The surface covered by this nanobody ran from a valine-rich strand across the ends of neighbouring helices and into a short loop, mixing nonpolar patches with lysine and arginine side chains and exposed backbone. It belonged to an archaeal DUF5678 domain-containing protein. Every structure and every shift in binding here came from computation, not experiment.

Target sequence: MRCANKYKFLKENGNKVKKMKIEKRFWKDERWAEMHFPELQKRYLGKWIAIVNEKVVAVAEGPETARKVAKEKTGVIQIPVIFVESGQNLY

Starting nanobody: QVQLQESGGGLVQAGGSLRLSCAASGSTSDIISMGWYRQAPGKQRELVAVIKIVGTNYADSVKGRFTISRDNAKNTVYLQMDSLRPEDTAVYYCNANVGGLPIGDYWGQGTQVTVSS

Co-folded model of the target and the binder:
Amino acid sequence: MRCANKYKFLKENGNKVKKMKIEKRFWKDERWAEMHFPELQKRYLGKWIAIVNEKVVAVAEGPETARKVAKEKTGVIQIPVIFVESGQNLY
Amino acid sequence: QVQLQESGGGLVQAGGSLRLSCAASGSTSDIISMGWYRQAPGKQRELVAVIKIVGTNYADSVKGRFTISRDNAKNTVYLQMDSLRPEDTAVYYCNANVGGLPIGDYWGQGTQVTVSS
Repeated sequence: MRCANKYKFLKENGNKVKKMKIEKRFWKDERWAEMHFPELQKRYLGKWIAIVNEKVVAVAEGPETARKVAKEKTGVIQIPVIFVESGQNLY
Repeated sequence: QVQLQESGGGLVQAGGSLRLSCAASGSTSDIISMGWYRQAPGKQRELVAVIKIVGTNYADSVKGRFTISRDNAKNTVYLQMDSLRPEDTAVYYCNANVGGLPIGDYWGQGTQVTVSS
């Protein structure tokens, strides 16, 4: 499942992508979050989380705060930020 | 869990130098940043220097005088403090931010640095 904030970031009306190339780290971190979503649900249900180097690095009530804190902590710019919802089936 | 062991504090005359060390042990692969904060009497703790996954940051008051560095093999960060001033007198704390399940924030016990006139 794709991160809701990153999907919007990757696609806009008019078919333009704001960033030309997405780093390998971003895709690895996004996949990690998908594969570990049941564990994330147990700990962070109802929160926004940011993932860097296959680790949760920030937890917040909103996506902008999660991203800001994660950037401040890590210096990484391209960060998946996801909302941890209750209803996702992973297979 | 991460444990932090600080060393290198002491008394030094203005204009002198000190080198602080902070050795991390435990779940060190989960560390996402390490750095130094300081707290002078009656003041709030302030950032001095931090090494992140990408980049480093320094407080404006120490730029050009302090240098943070890391030895990944030893899981140790250093703070080289040159051209010390009486205003640098404080307890210096090592800090490590840890990612994962769960995230965490770990602190050393602090080491006193005293710079005399």

Residues were numbered sequentially along each chain, not by an antibody scheme. In the binder's CDR1, D30 lay against target K55, and I32 against target V57 and K73. In CDR2, K52, I53 and V54 held the target from E72 to V76, partly through backbone hydrogen bonds. In CDR3, G100 bonded to the backbone of target V56, while L101, P102 and I103 covered target Y44, R43, V56 and V57. This design was the first baseline, the running best from which each variant was made.

## Variant 1

S33G/G100D scored below the baseline. Binder position 33 gave up a faint contact with target K73, while the new aspartate kept the backbone bond to target V56 and leaned on K55. Binder P102 also left target R43, a loss that may have outweighed placing an acid beside a lysine.

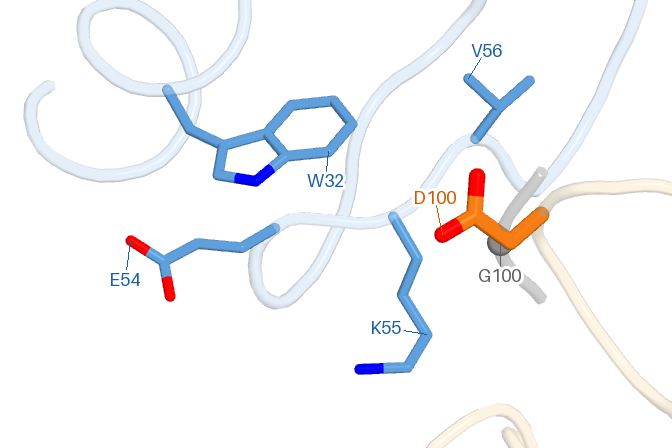
G100D near target W32, E54, K55 and V56, with the old side chain gray, the new one orange and target residues blue. Each close-up shows one of several predicted models, with close polar atoms joined by dashes; the discussion ignores those that don't recur across predictions.

## Variant 2

With I53T/P102Q, predicted affinity was far lower. Threonine preserved the contacts with target T74 and V76, but glutamine did not take over proline's place against R43. Binder L101 and I103 also lost target Y44 and V56, respectively, suggesting a loosened CDR3.

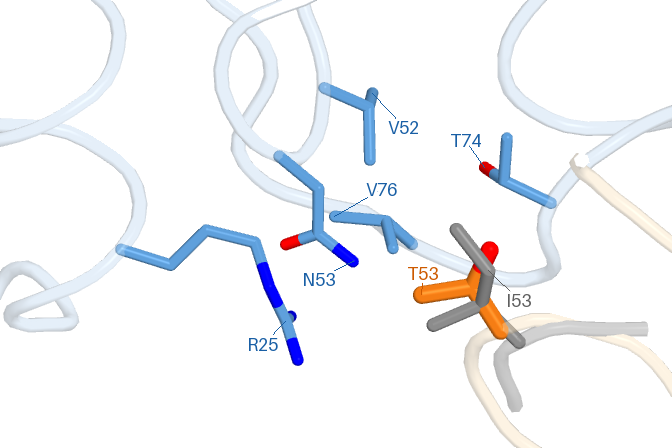
I53T beside target V52, N53, T74 and V76.

## Variant 3

The model rated S33I/G99H/I103V much less likely to bind. Binder S33 and G99 had only grazed the target, whereas I103 had rested on target V56 and V57. No reliable pose emerged, so crowding by the larger residues remained a guess.

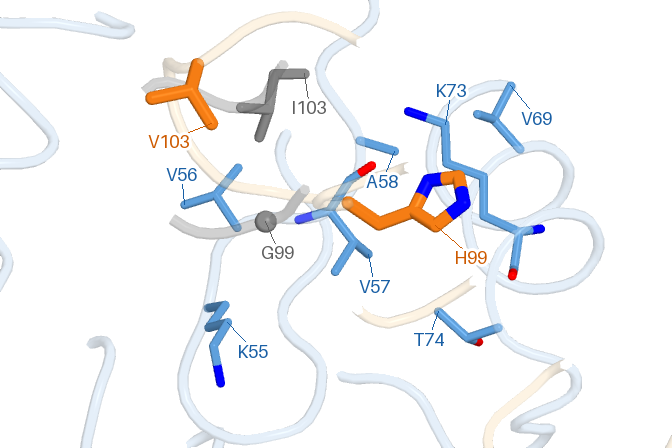
G99H and I103V, laid onto the baseline pose, near target K55, V56 and V57.

## Variant 4

K52T/G99R scored far below the baseline and could not be placed with confidence. Threonine was probably too short to reproduce lysine's hydrogen bond to the backbone of target E72, and arginine may have brought unwelcome bulk and positive charge near target K55.

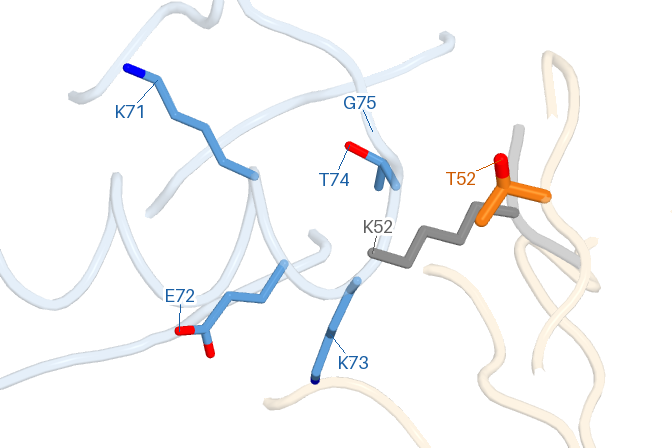
K52T, overlaid on the baseline pose, near target E72, K73 and T74.

## Variant 5

L101E/P102L/I103L scored above the baseline. Binder position 101 moved from target Y44 to R43, adding a hydrogen bond involving backbone; an acid plausibly suited that positive neighbourhood. Binder L102 made no stable contact and L103 retained only target V57, but binder I32 gained target T74 and binder N97 gained K73. All three replacements were carried forward.

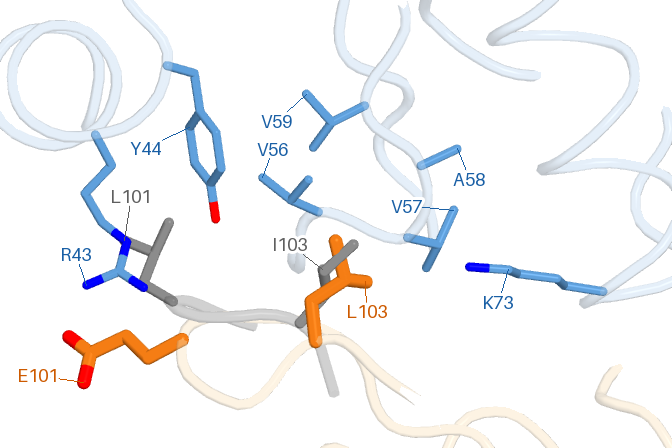
L101E and I103L with target R43, Y44, V56 and V57.

## Variant 6

Predicted affinity was far higher with I32V/N97F. Asparagine had touched only target K73, whereas phenylalanine spanned V57 and K73. The smaller valine withdrew from those two residues and kept target T74, and binder D105 gained a salt bridge to target K73. Valine may have made room for the ring, though neither replacement was tried alone. Both entered the baseline.

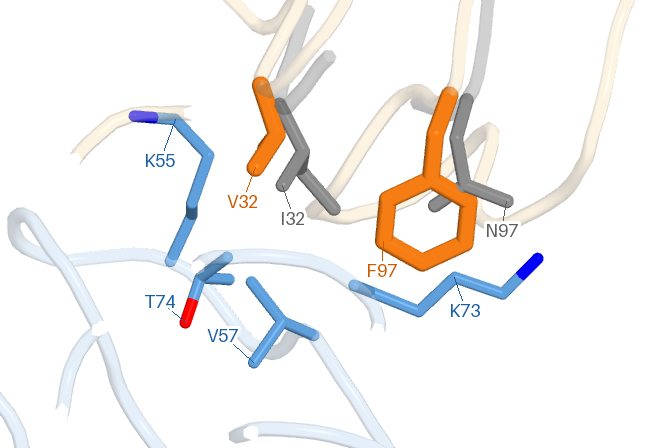
I32V and N97F among target K55, V57, K73 and T74.

## Variant 7

K52L/F97K/E101L was much less likely to bind than this new baseline, by the model. Its pose was uncertain, but it lacked the amine that had bonded to target E72, the ring over V57 and K73, and the acid beside R43. Any of these could have mattered.

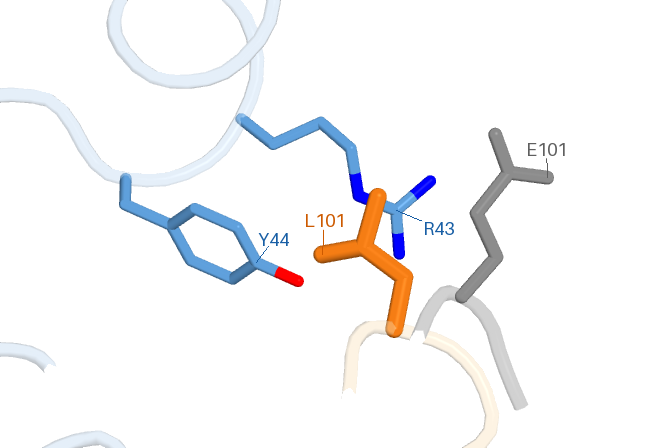
E101L, set onto the baseline pose, beside target R43 and Y44.

## Variant 8

I53D/G100S lowered predicted affinity. Both positions kept their backbone bonds and added hydrogen bonds, aspartate to target N53 and serine to the backbone of target V56. However, isoleucine's packing against target V76 disappeared, and the polar gains perhaps failed to repay that loss.

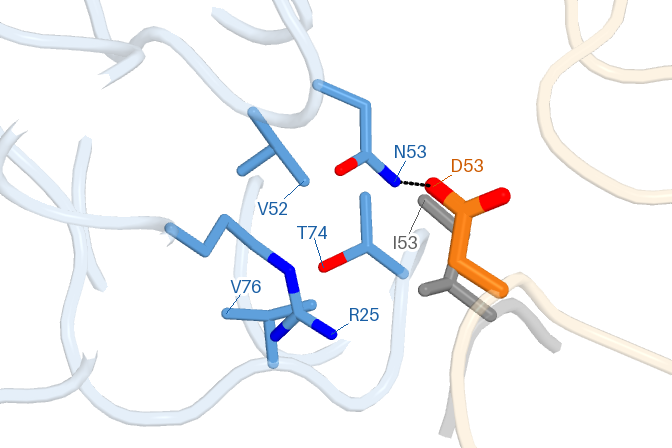
I53D near target N53, T74 and V76.

## Variant 9

For G99P/G100H, the score fell far below the baseline. Proline pressed against target K55 and V57, which glycine had hardly engaged, but histidine lost the backbone bond to V56. Binder E101 also stopped packing against target R43. The loop may have needed a shape that its glycines allowed.

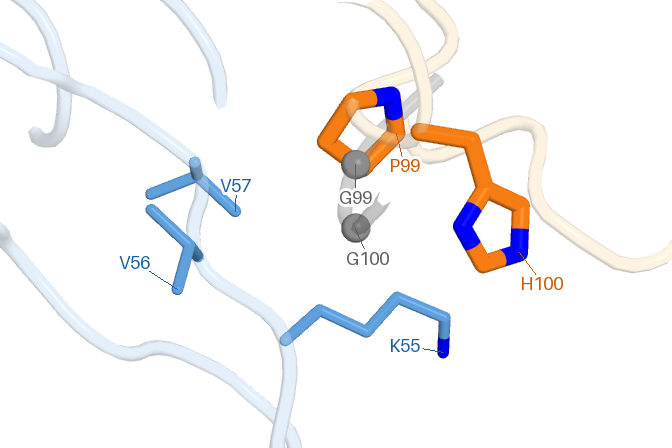
G99P and G100H along target K55, V56 and V57.

## Variant 10

I53T/V54G was less likely to bind, according to the model. Both backbone bonds to target T74 survived, but threonine no longer nestled against T74, and glycine lost valine's contacts with target G75 and V76. Reduced nonpolar packing was a plausible cause, despite binder L103 reaching target A58.

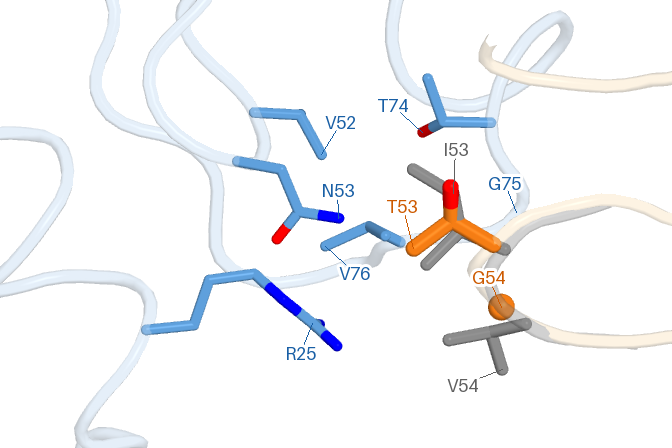
I53T and V54G beside target T74, G75 and V76.

## Variant 11

D30Y/K52I gave a much lower predicted affinity. Tyrosine lay against target K55, as aspartate had. Isoleucine kept target T74 but lost both the bond to E72 and the contact with K73, suggesting that lysine's reach and charged tip mattered. Binder V32 also left target T74.

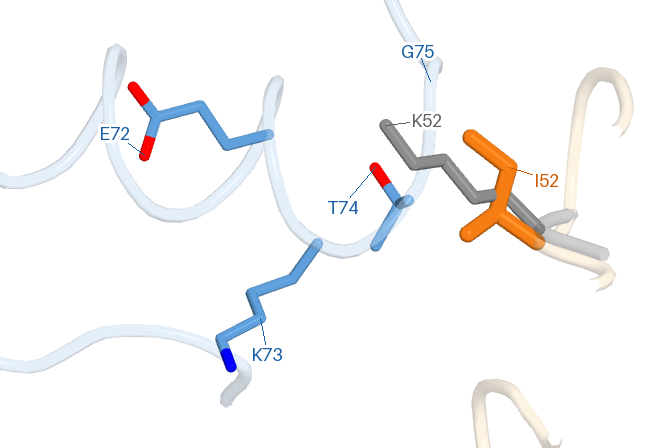
K52I facing target E72, K73, T74 and G75.

## Variant 12

F97N/E101L/L103I, which restored three starting residues, scored far below the baseline. Asparagine lost target V57 and only brushed K73, and binder D105's salt bridge vanished. Leucine stayed against target R43 without the hydrogen bond. Isoleucine added target V56, apparently too little to compensate.

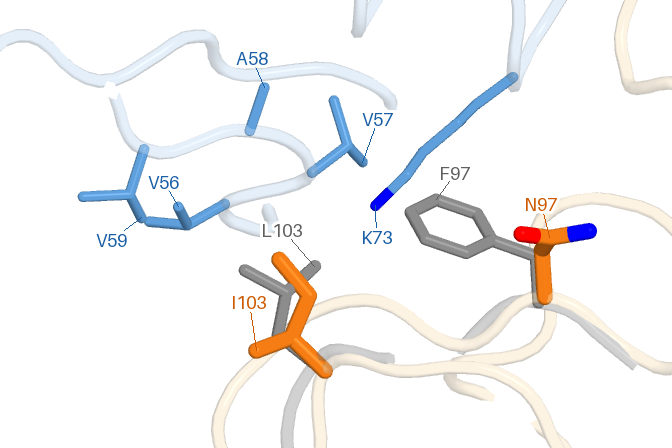
F97N and L103I near target V56, V57 and K73.

## Variant 13

Modelled affinity was lower for D30E/V54I/G100A. Glutamate largely lost aspartate's contact with target K55, while isoleucine and alanine preserved their predecessors' interactions. Binder S33 even gained a bond to the backbone of target K73, and binder L103 reached target A58 and V59, so the contacts did not clearly explain the decline.

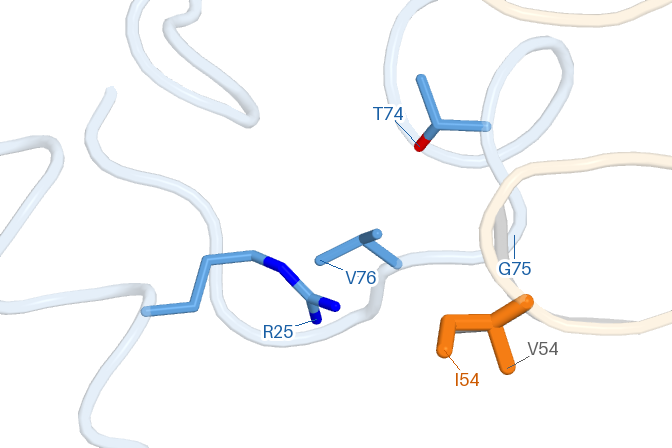
V54I near target R25, T74, G75 and V76.

## Variant 14

By the model, G99H/E101D made binding far less likely. Histidine settled against target K55 and V57, and aspartate traded glutamate's contacts with target R43 for a salt bridge, while binder D30 lost target K55. These exchanges hardly accounted for so large a drop; strain from replacing glycine was one possibility.

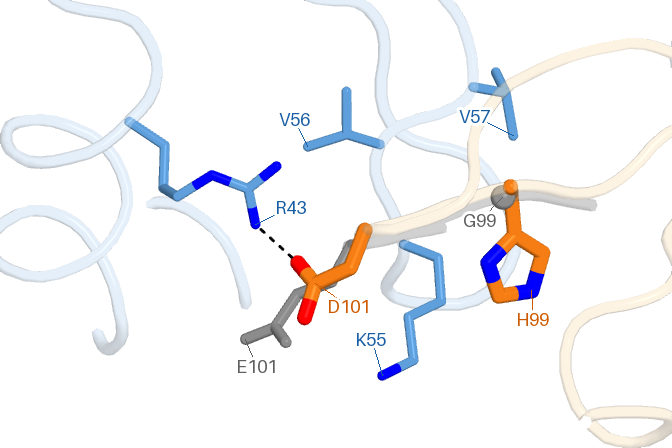
G99H and E101D with target R43, K55, V56 and V57.

## Variant 15

D30N/K52L/G99H scored far below the baseline, with no dependable pose to inspect. Losing the acid beside target K55, losing the amine that bonded to target E72, or restricting the CDR3 backbone could each have contributed.

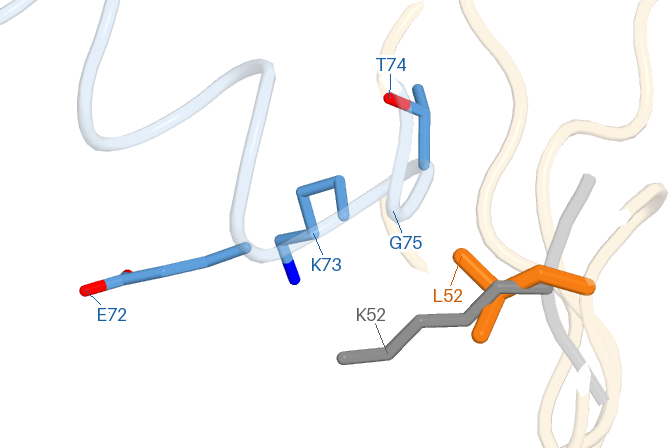
K52L, superimposed on the baseline pose, beside target E72, K73 and T74.

## Variant 16

With S33R/E101D, predicted affinity fell. Aspartate formed a salt bridge with target R43, but arginine put a positive charge against target K73, which serine had only skimmed. Binder K52 also lost its bond to target E72. Repulsion and that lost bond may have outweighed the bridge.

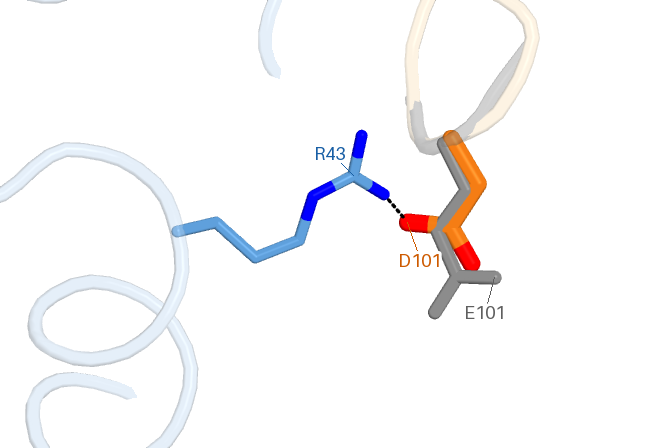
E101D beside target R43.

## Variant 17

The model found K52L/F97K much less likely to bind and gave it no trustworthy placement. Leucine could not supply lysine's bond to target E72, and the new lysine would presumably have faced a like charge at target K73, where the ring had rested.

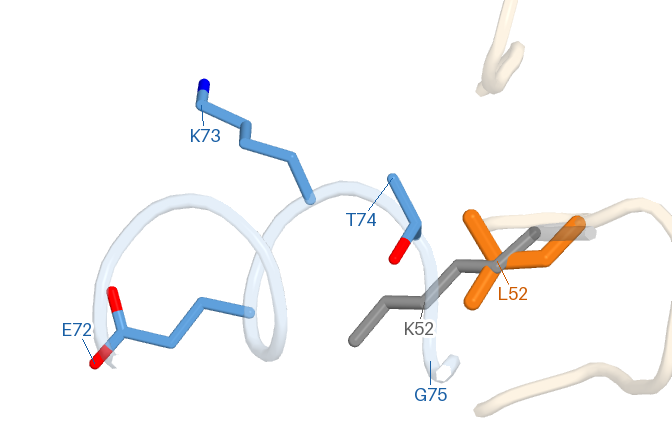
K52L, laid onto the baseline pose, near target E72 through G75.

## Variant 18

F97N/L103I scored far below the baseline. Asparagine touched target K73 but missed V57, and binder D105 lost its salt bridge, although isoleucine added target V56. Binder E101 was retained this time, so the E101L replacement of variant 12 was not required for a large drop.

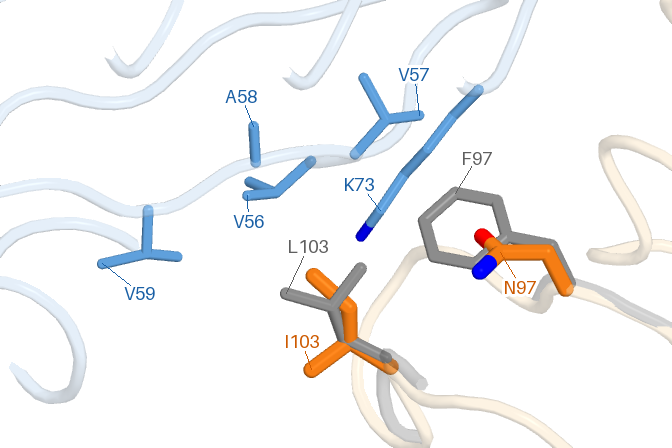
F97N and L103I among target V56, V57, A58 and K73.

## Variant 19

Predicted affinity dropped sharply with K52Y/F97S. The binding geometry was unresolved, but serine was probably too small to span target V57 and K73, and tyrosine may have been a poor substitute for the flexible lysine reaching target E72.

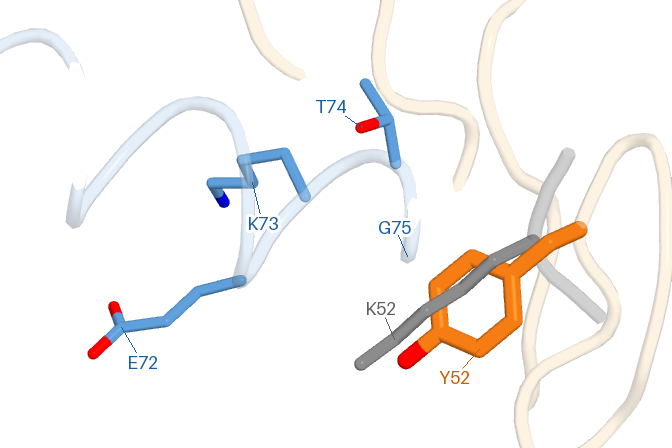
K52Y, overlaid on the baseline pose, near target E72, K73 and T74.

## The best design and what the target favoured

Variant 6 was the best overall. It carried I32V/N97F/L101E/P102L/I103L and scored far above the starting nanobody, with a confidently predicted interface.

Final sequence: QVQLQESGGGLVQAGGSLRLSCAASGSTSDIVSMGWYRQAPGKQRELVAVIKIVGTNYADSVKGRFTISRDNAKNTVYLQMDSLRPEDTAVYYCNAFVGGELLGDYWGQGTQVTVSS

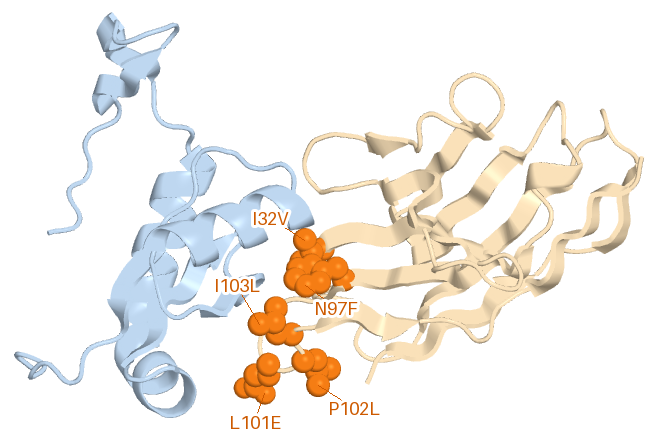
The final complex, with the target pale blue, the binder pale orange and side chains differing from the start as orange spheres.

Because replacements always came in groups, the preferences at individual positions were inferences. The predictions favoured an aromatic ring at binder position 97, over target V57 and K73, together with a small nonpolar residue at binder position 32 and a salt bridge from binder D105. They also favoured glutamate at binder position 101 beside target R43, leucine at 103 on target V57, and aspartate at 30 against target K55.

In CDR2, the predictions favoured the long, charged K52 reaching the backbone of target E72, followed by the nonpolar I53 and V54, which bonded to the backbone of target T74 and covered the adjoining loop. In CDR3, they favoured keeping glycine at 99 and 100, with the latter bonded to the backbone of target V56.

The changes to avoid, by the model, were above all replacements of binder K52, F97 or G99, since every variant containing one scored far lower. Polar residues at binder position 53 and added positive charge beside target K73 also appeared only in variants with lower predicted affinity.